A phenylalanine, set in a loop just after an alanine and a glycine, is the most distinctive residue of the site we are looking at. It belongs to our target, a bacterial DinB family protein, and our binder is a nanobody. Every structure and binding outcome here is a computational prediction, not a measurement.

Here is the target: MIDKQMVLDSMLKEIHAIRHLASKVPAGFESYRPGEKQRSMIELLRYLTYCGISGLKAGLSGNWDIGKSLAEGAAKLSLAEIPAALDRQASELKGLFAAIAPDDLSKKMIQRPGQEALPLGRFILDSGFKYLPSYKMQLFLYLKQSGQQSLNSSNLWRGEDPKPN

And here is the starting nanobody: QVQLVESGGGLVQAGDSLRLSCAASGRNSSISASGWFRQAPGKERERVASISLTDDRTDYADSVKGRFTISRDNAKRTLYLQMNTLKPEDTAVYYCAAMLSGGRFYWGQGTQVTVSS

Structure prediction before any mutation:
Amino acid sequence: MIDKQMVLDSMLKEIHAIRHLASKVPAGFESYRPGEKQRSMIELLRYLTYCGISGLKAGLSGNWDIGKSLAEGAAKLSLAEIPAALDRQASELKGLFAAIAPDDLSKKMIQRPGQEALPLGRFILDSGFKYLPSYKMQLFLYLKQSGQQSLNSSNLWRGEDPKPN
Amino acid sequence: QVQLVESGGGLVQAGDSLRLSCAASGRNSSISASGWFRQAPGKERERVASISLTDDRTDYADSVKGRFTISRDNAKRTLYLQMNTLKPEDTAVYYCAAMLSGGRFYWGQGTQVTVSS
Repeated sequence: MIDKQMVLDSMLKEIHAIRHLASKVPAGFESYRPGEKQRSMIELLRYLTYCGISGLKAGLSGNWDIGKSLAEGAAKLSLAEIPAALDRQASELKGLFAAIAPDDLSKKMIQRPGQEALPLGRFILDSGFKYLPSYKMQLFLYLKQSGQQSLNSSNLWRGEDPKPN
Repeated sequence: QVQLVESGGGLVQAGDSLRLSCAASGRNSSISASGWFRQAPGKERERVASISLTDDRTDYADSVKGRFTISRDNAKRTLYLQMNTLKPEDTAVYYCAAMLSGGRFYWGQGTQVTVSS
């Protein structure tokens, strides 16, 4: 049985680390992109403000257009607004998980159009949680490739600057 | 293609000041942001200061706030780093960096700054 609180806590830790990494973006460098057809750093940061909750909102409501609305709402966020938007996702995740009954994790089925139905517990992992560490790693690599080579596992996993020594 | 050339490095004593310059050359480049980075012996390259050329936002590493000032001269396509109250831990090769409007990033060759106690 998947413990919903354990999943939520893991998602919140990812958001904490993402928030820390966002603080490392130098002024003006949010326009960095590694290639023409890849997101810029600011586009990636905007996505990180909703990528963890988007699928969960869609699946629980049955409204699979929610992702478009979230993307539109994030599209104009400045670098300075990213931390507050990350905090809003964290707060909304807490509320969303509080409303999920423990039995629902195994008994409630979620079906993304064109795909097989999944138990809610698996759906949370596959369509919510997985996006945070995946796109966090992309952000980390953008920061290193744009010059911040001293960032390491402390920044990525714990959301902290490396300890002295 | 953009070429970046740093100058103004040297050997100084703790408490001294230095001003680094970075001249951008090359044809028809649109620089949207610039910065200074440094690499101390045995360490990885780290951000020192950056400036957005579209709206003049700046930021600084905590270790240099209040001591270093980044500025620019648009007409000369030159970036500056005024370094005051230098400490031995500021010893590093200092690199200028420029980012073009398309997001591509270029480095200079670096200039050595050595601060003796």

We number each chain sequentially, without an antibody numbering scheme. That phenylalanine is the target's Phe29, in a loop that includes Pro26 through Arg33. At the start, the nanobody surrounds it with Ala33 of CDR1, Ser50 of CDR2, Met99 and Phe105 of CDR3, and framework Phe37. The framework also meets a second target stretch, Gly147 to Ser150. Each mutant alters the running best and is compared with it.

We begin with proline in place of Ser52 in CDR2 and arginine in place of Gly102 in CDR3. The pair is predicted to diminish binding sharply. Ser52 only grazes the target's Ala27 and Gly28, and Gly102 its Arg33, yet the mutant has no reliable bound pose. Backbone strain or charge repulsion could be responsible.

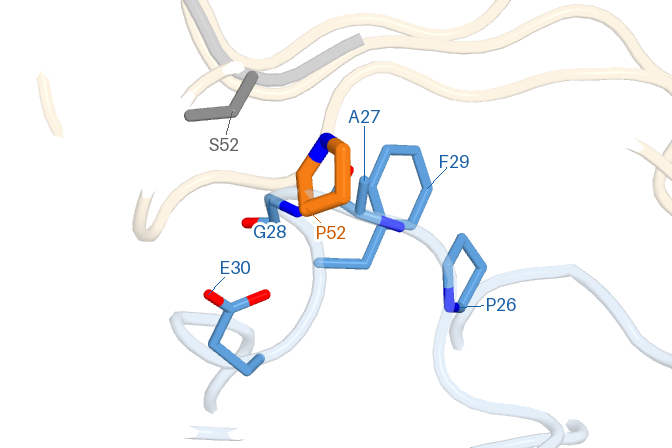
Proline in place of Ser52, laid onto the earlier pose near target Pro26 to Glu30, with the old side chain gray, the new one orange and target residues blue. Throughout, dashed lines are the polar contacts of just the one model drawn; the discussion ignores those that don't recur across predictions.

Next comes glycine in place of Ala33, which is predicted to boost binding. The alanine rests against the target's Gly28 and Phe29, while the glycine forms a backbone-to-backbone hydrogen bond with Gly28. Nanobody Ser32 also gains a bond to Gly28, Leu100 bonds to target Ser31, and Ala97 meets Phe29. Removing a methyl group apparently lets the backbones draw together. This becomes the running best.

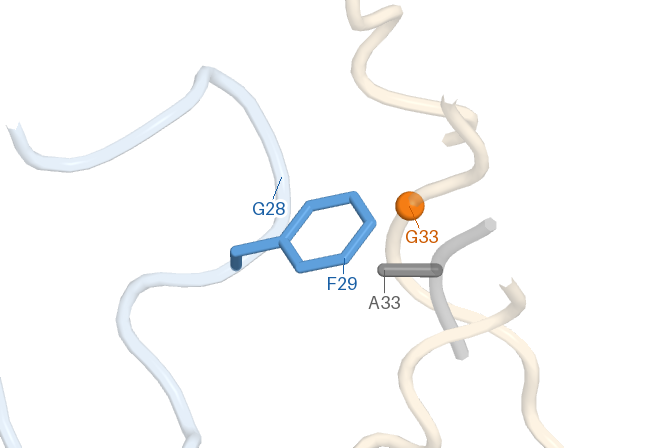
Glycine in place of Ala33, with target Gly28 and Phe29.

With arginine in place of Gly33 and asparagine in place of Ser52, predicted binding diminishes greatly. The glycine bonds to the target's Gly28 and the serine now sits against its Ala27, but the mutant cannot be placed with confidence. Either larger side chain might crowd the loop.

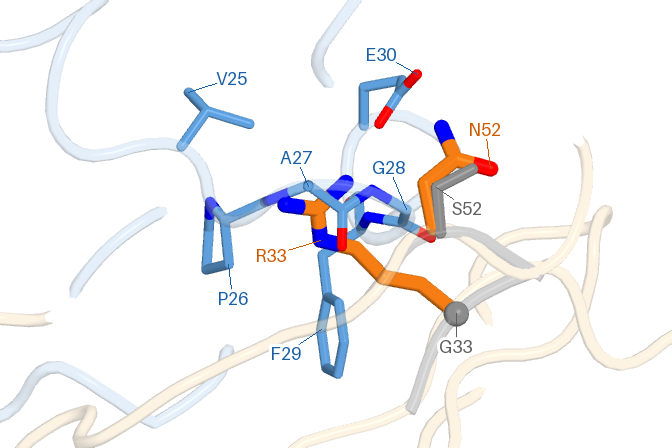
Arginine in place of Gly33 and asparagine in place of Ser52, laid onto the earlier pose near target Val25 to Glu30.

Arginine in place of Ser32, in CDR1, is predicted to diminish binding severely. The serine hydrogen-bonds to the target's Ser31 and Gly28 backbone, and with arginine no dependable pose emerges. A long side chain probably cannot reproduce those short-range bonds.

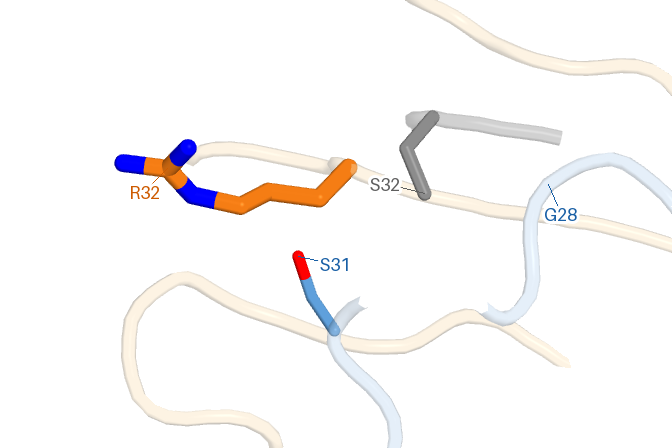
Arginine in place of Ser32, with target Gly28 and Ser31.

Now take methionine in place of Ile51 and glutamate in place of Asp59, both in CDR2. The prediction is greatly diminished binding. Position 51 hardly reaches the target either way. Glutamate keeps the hydrogen bond to the target's Ala27 backbone but loses the packing against Pro26, and nanobody Phe105 leaves target Tyr32. The longer acid may fit less snugly, though the mutations are not separated.

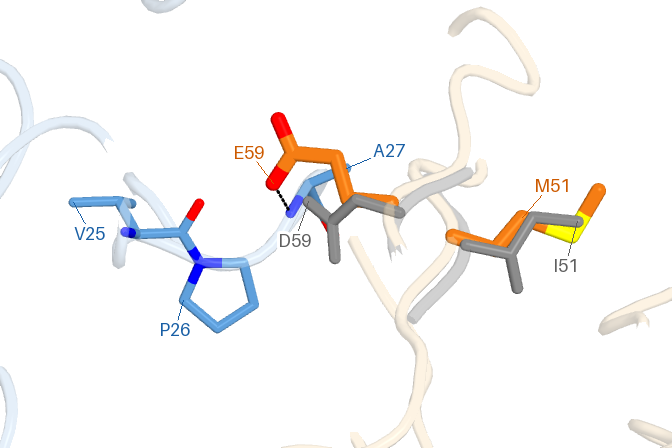
Glutamate in place of Asp59 and methionine in place of Ile51, with target Val25, Pro26 and Ala27.

Glutamate in place of Ser34, in CDR1, with asparagine in place of Met99, is predicted to boost binding. Position 34 just brushes the target's Phe29 before and after. Asparagine keeps methionine's packing on target Phe29 and Tyr32 and adds a hydrogen bond to Ser31. An amide plausibly suits this partly aromatic, partly polar patch, although the gain belongs to the pair. Both mutations enter the running best.

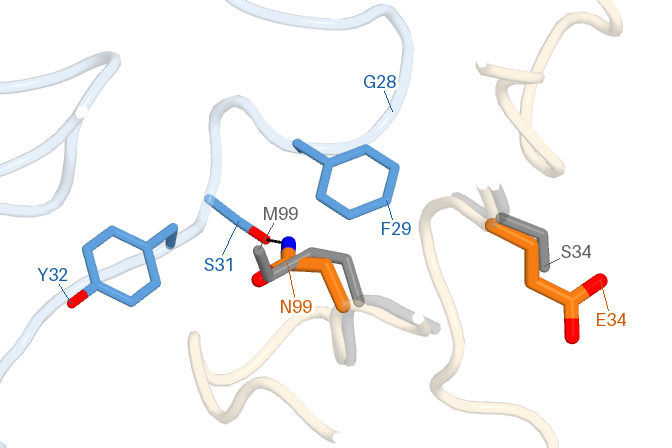
Asparagine in place of Met99 and glutamate in place of Ser34, with target Gly28, Phe29, Ser31 and Tyr32.

Asparagine in place of Gly35, in CDR1, and serine in place of Arg57, in CDR2, are predicted to diminish binding steeply. Gly35 grazes the target's Phe29, and Arg57 at this stage only skims its Ala27 and Leu79. The mutant has no trustworthy pose, which such faint contacts do not explain.

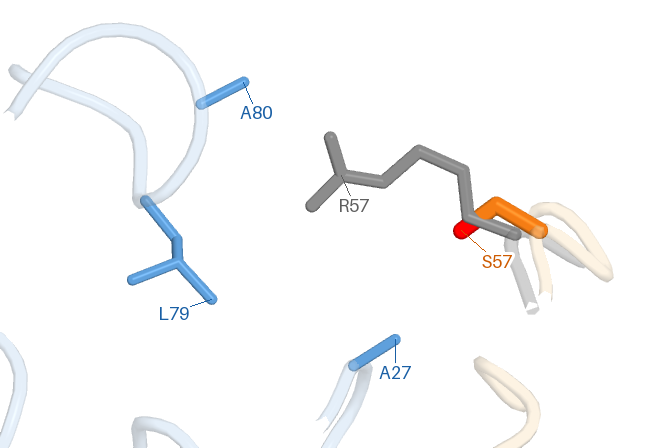
Serine in place of Arg57, laid onto the earlier pose near target Ala27, Leu79 and Ala80.

What about arginine in place of Gly33 alone? It is predicted to diminish binding greatly, again with no credible pose. So this mutation needs no help from position 52, probably because its bulk obstructs the backbone bond to the target's Gly28.

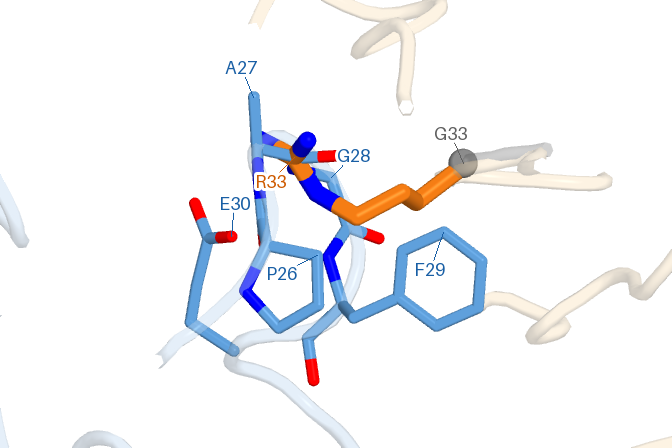
Arginine in place of Gly33, laid onto the earlier pose near target Pro26 to Glu30.

For glycine in place of Ser32 with tyrosine in place of Phe105, predicted binding diminishes sharply. Glycine lacks the hydroxyl of the serine that bonds to target Gly28 and Ser31. Tyrosine adds a hydroxyl to a ring nestled against target Phe29, Tyr32 and Ser146. Either could explain why no convincing complex appears.

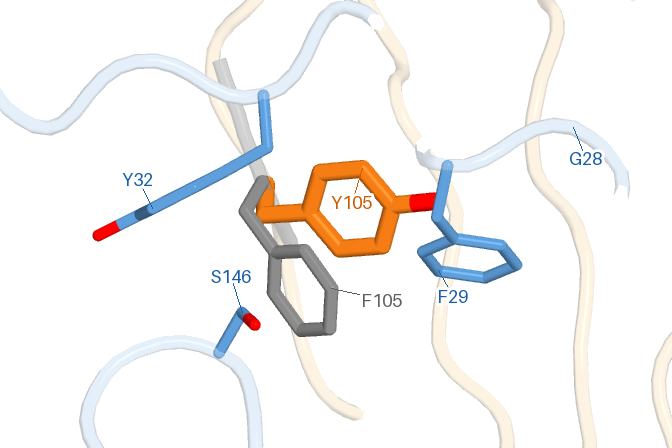
Tyrosine in place of Phe105, with target Gly28, Phe29, Tyr32 and Ser146.

Aspartate in place of Gly33 is predicted to diminish binding heavily, leaving no reliable pose to show the bond to target Gly28. Both charges now fare badly here, and even alanine trails glycine, so the likely problem is space.

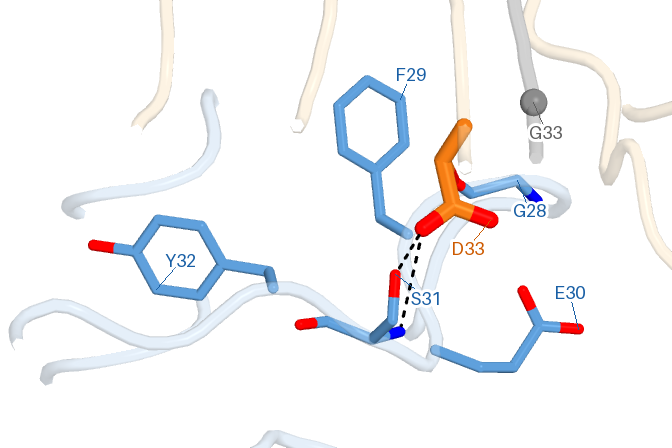
Aspartate in place of Gly33, with target Gly28 to Tyr32.

Consider aspartate in place of Ile51 and phenylalanine in place of Asn99. Together they are predicted to diminish binding greatly, and the placement becomes uncertain. Phenylalanine cannot make asparagine's side-chain hydrogen bond to target Ser31. Ile51 scarcely meets target Ala27, but it usually faces a nanobody's core, where a charge could unsettle the fold.

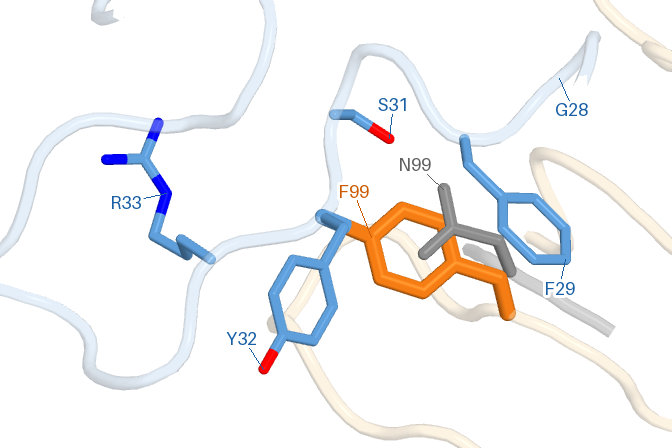
Phenylalanine in place of Asn99, with target Gly28, Phe29, Ser31, Tyr32 and Arg33.

Leucine in place of Ser32, with tyrosine in place of Phe105, is predicted to diminish binding severely. No firm pose results. Leucine has no hydroxyl to offer target Gly28 or Ser31, which fits a need for serine. But both tyrosine mutants also lose Ser32, so we cannot judge the tyrosine itself.

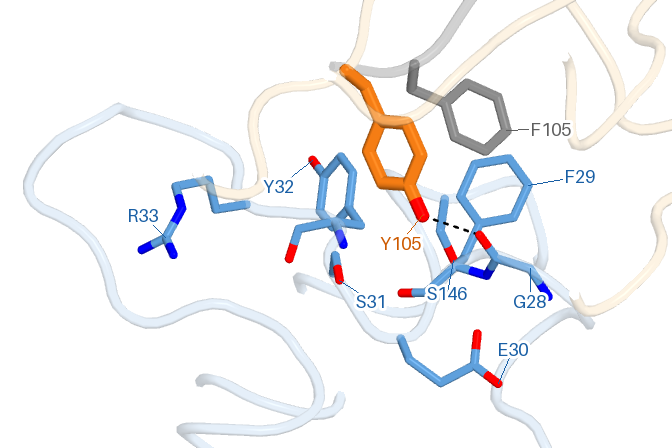
Tyrosine in place of Phe105, with target Gly28 to Arg33 and Ser146.

On its own, asparagine in place of Ser52 is predicted to diminish binding greatly. It trades packing on target Ala27 for packing on Gly28 and a hydrogen bond to Glu30, and nanobody Asn99 gains a bond to Gly28. However, nanobody Ser32 loses its bond to Gly28, and Arg47 leaves target Gln148. The new bonds seem to come at the expense of the wider fit.

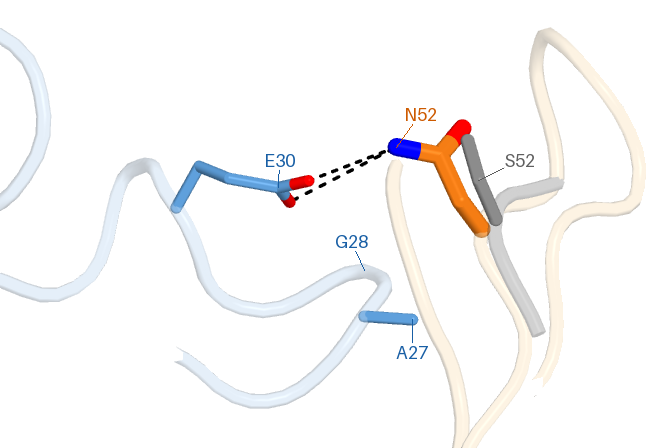
Asparagine in place of Ser52, with target Ala27, Gly28 and Glu30.

With methionine in place of Glu34 and leucine in place of Phe105, the prediction is a boost in binding. Position 34 still only brushes target Phe29, and leucine retains the packing on Phe29, Tyr32 and Ser146. Nanobody Asn99 gains a bond to the target's Gly28 backbone, and Trp107 reaches Ser146. A smaller hydrophobic group may let its neighbors settle closer, or methionine may steady CDR1. The pair joins the running best.

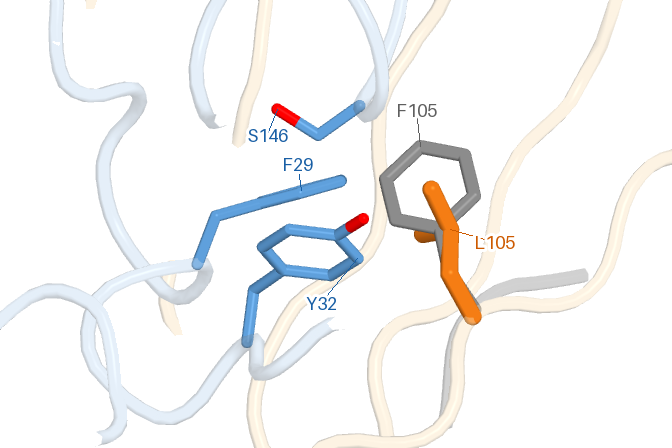
Leucine in place of Phe105, with target Phe29, Tyr32 and Ser146.

In CDR3, methionine in place of Ala97 and leucine in place of Ser101 are predicted to diminish binding sharply. Methionine still packs on target Phe29, but position 101 loses its backbone bond to Ser31. The framework gains contacts with target Ser146 and Gly147 while slipping at Ser150, and nanobody Ser32 and Gly33 both let go of Gly28. The added bulk may tilt the nanobody.

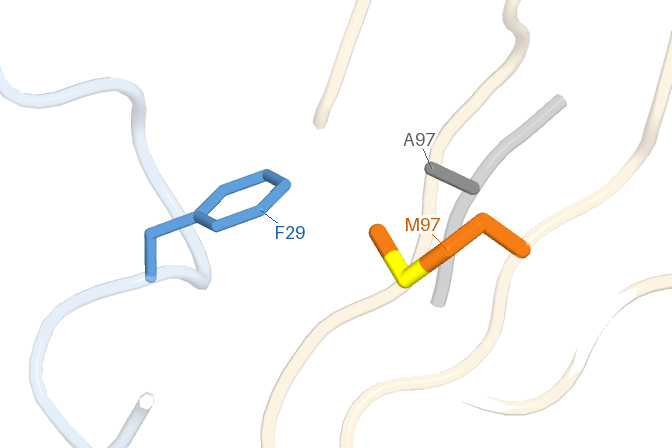
Methionine in place of Ala97, with target Phe29.

Tyrosine in place of Gly35, with leucine in place of Ile51, is predicted to diminish binding greatly. Position 51 loses its faint contact. Tyrosine packs on target Gly28 and Phe29 and bonds to the Gly28 backbone, but nanobody Ser32 and Gly33 lose their own bonds there, and Phe37 leaves Phe29. The ring appears to displace established partners.

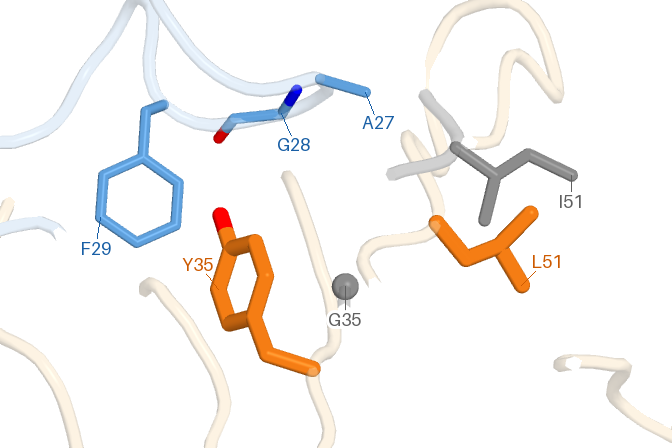
Tyrosine in place of Gly35 and leucine in place of Ile51, with target Ala27, Gly28 and Phe29.

Given histidine in place of Asn99 and asparagine in place of Leu100, predicted binding diminishes steeply. Histidine keeps the aromatic packing and bonds to the target's Tyr32 backbone, but gives up the bonds to Gly28 and Ser31. Positions 100 and 101 lose their backbone bonds to Ser31, and Leu105 leaves Tyr32, suggesting that CDR3 has shifted.

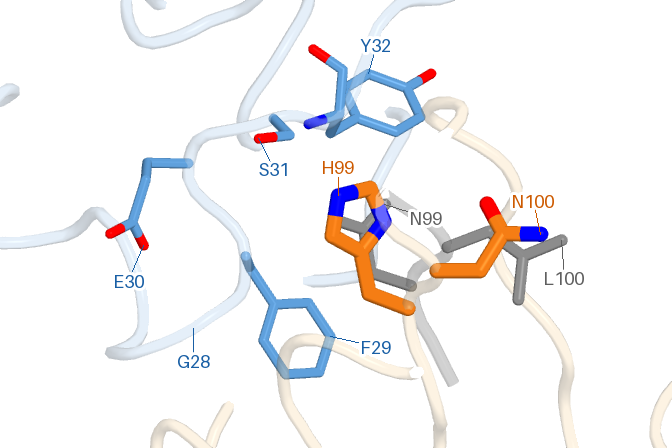
Histidine in place of Asn99 and asparagine in place of Leu100, with target Gly28 to Tyr32.

Isoleucine in place of Ser52 is predicted to diminish binding greatly. It extends the packing from target Ala27 to Gly28, but nanobody Arg57 loses the contact with Ala27 and the salt bridge with Glu30 that it has in the running best, and Arg45 leaves target Gly147. Like asparagine, isoleucine is probably too large here.

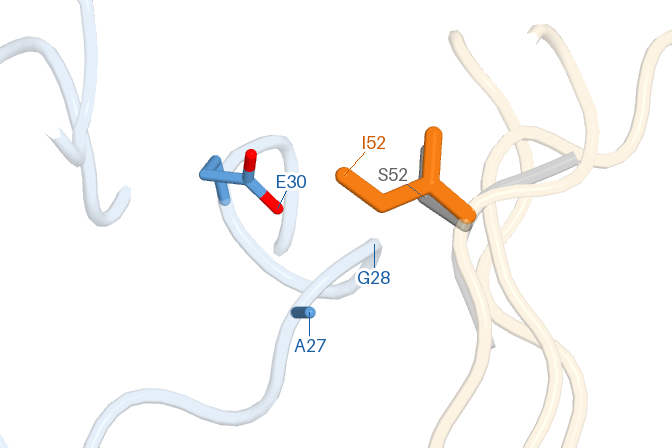
Isoleucine in place of Ser52, with target Ala27, Gly28 and Glu30.

The overall best therefore carries Gly33, Met34, Asn99 and Leu105. Its interface is modelled with confidence, and it is predicted to bind far better than the starting nanobody.

Here is its sequence: QVQLVESGGGLVQAGDSLRLSCAASGRNSSISGMGWFRQAPGKERERVASISLTDDRTDYADSVKGRFTISRDNAKRTLYLQMNTLKPEDTAVYYCAANLSGGRLYWGQGTQVTVSS

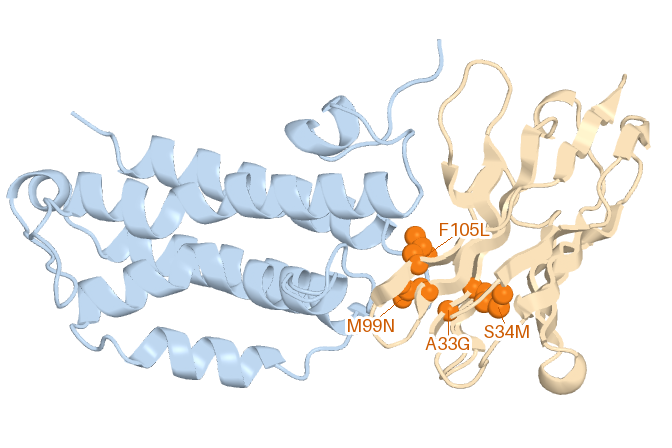
The final complex, with the target pale blue, the nanobody pale orange and side chains that differ from the start as orange spheres.

So what does this target want? The predictions favor a close fit to its loop backbone. The clearest preferences are glycine at nanobody position 33, bonding to target Gly28, and small, polar serines at 32 and 52. Nanobody Ser50 and Asp59 bond to the target's Ala27 backbone, and Arg57 supplies a positive charge for its Glu30.

Around target Phe29, the favored design has Phe37, a small Ala97, a hydrophobic Leu105 and Asn99, which both packs and hydrogen-bonds, though the mutations at 97, 99 and 105 all come paired with others. The backbone at nanobody positions 100, 101 and 103 holds target Ser31 and Arg33. Framework Glu44, Arg45, Arg47 and Trp107, never varied, cover target Ser146 to Ser150.

Above all, the predictions argue against any side chain at 33 and against enlarging 32 or 52, and more tentatively against bulk at 35 or 97. On this site, a new contact seems worth having only if the hydrogen bonds and packing around it survive.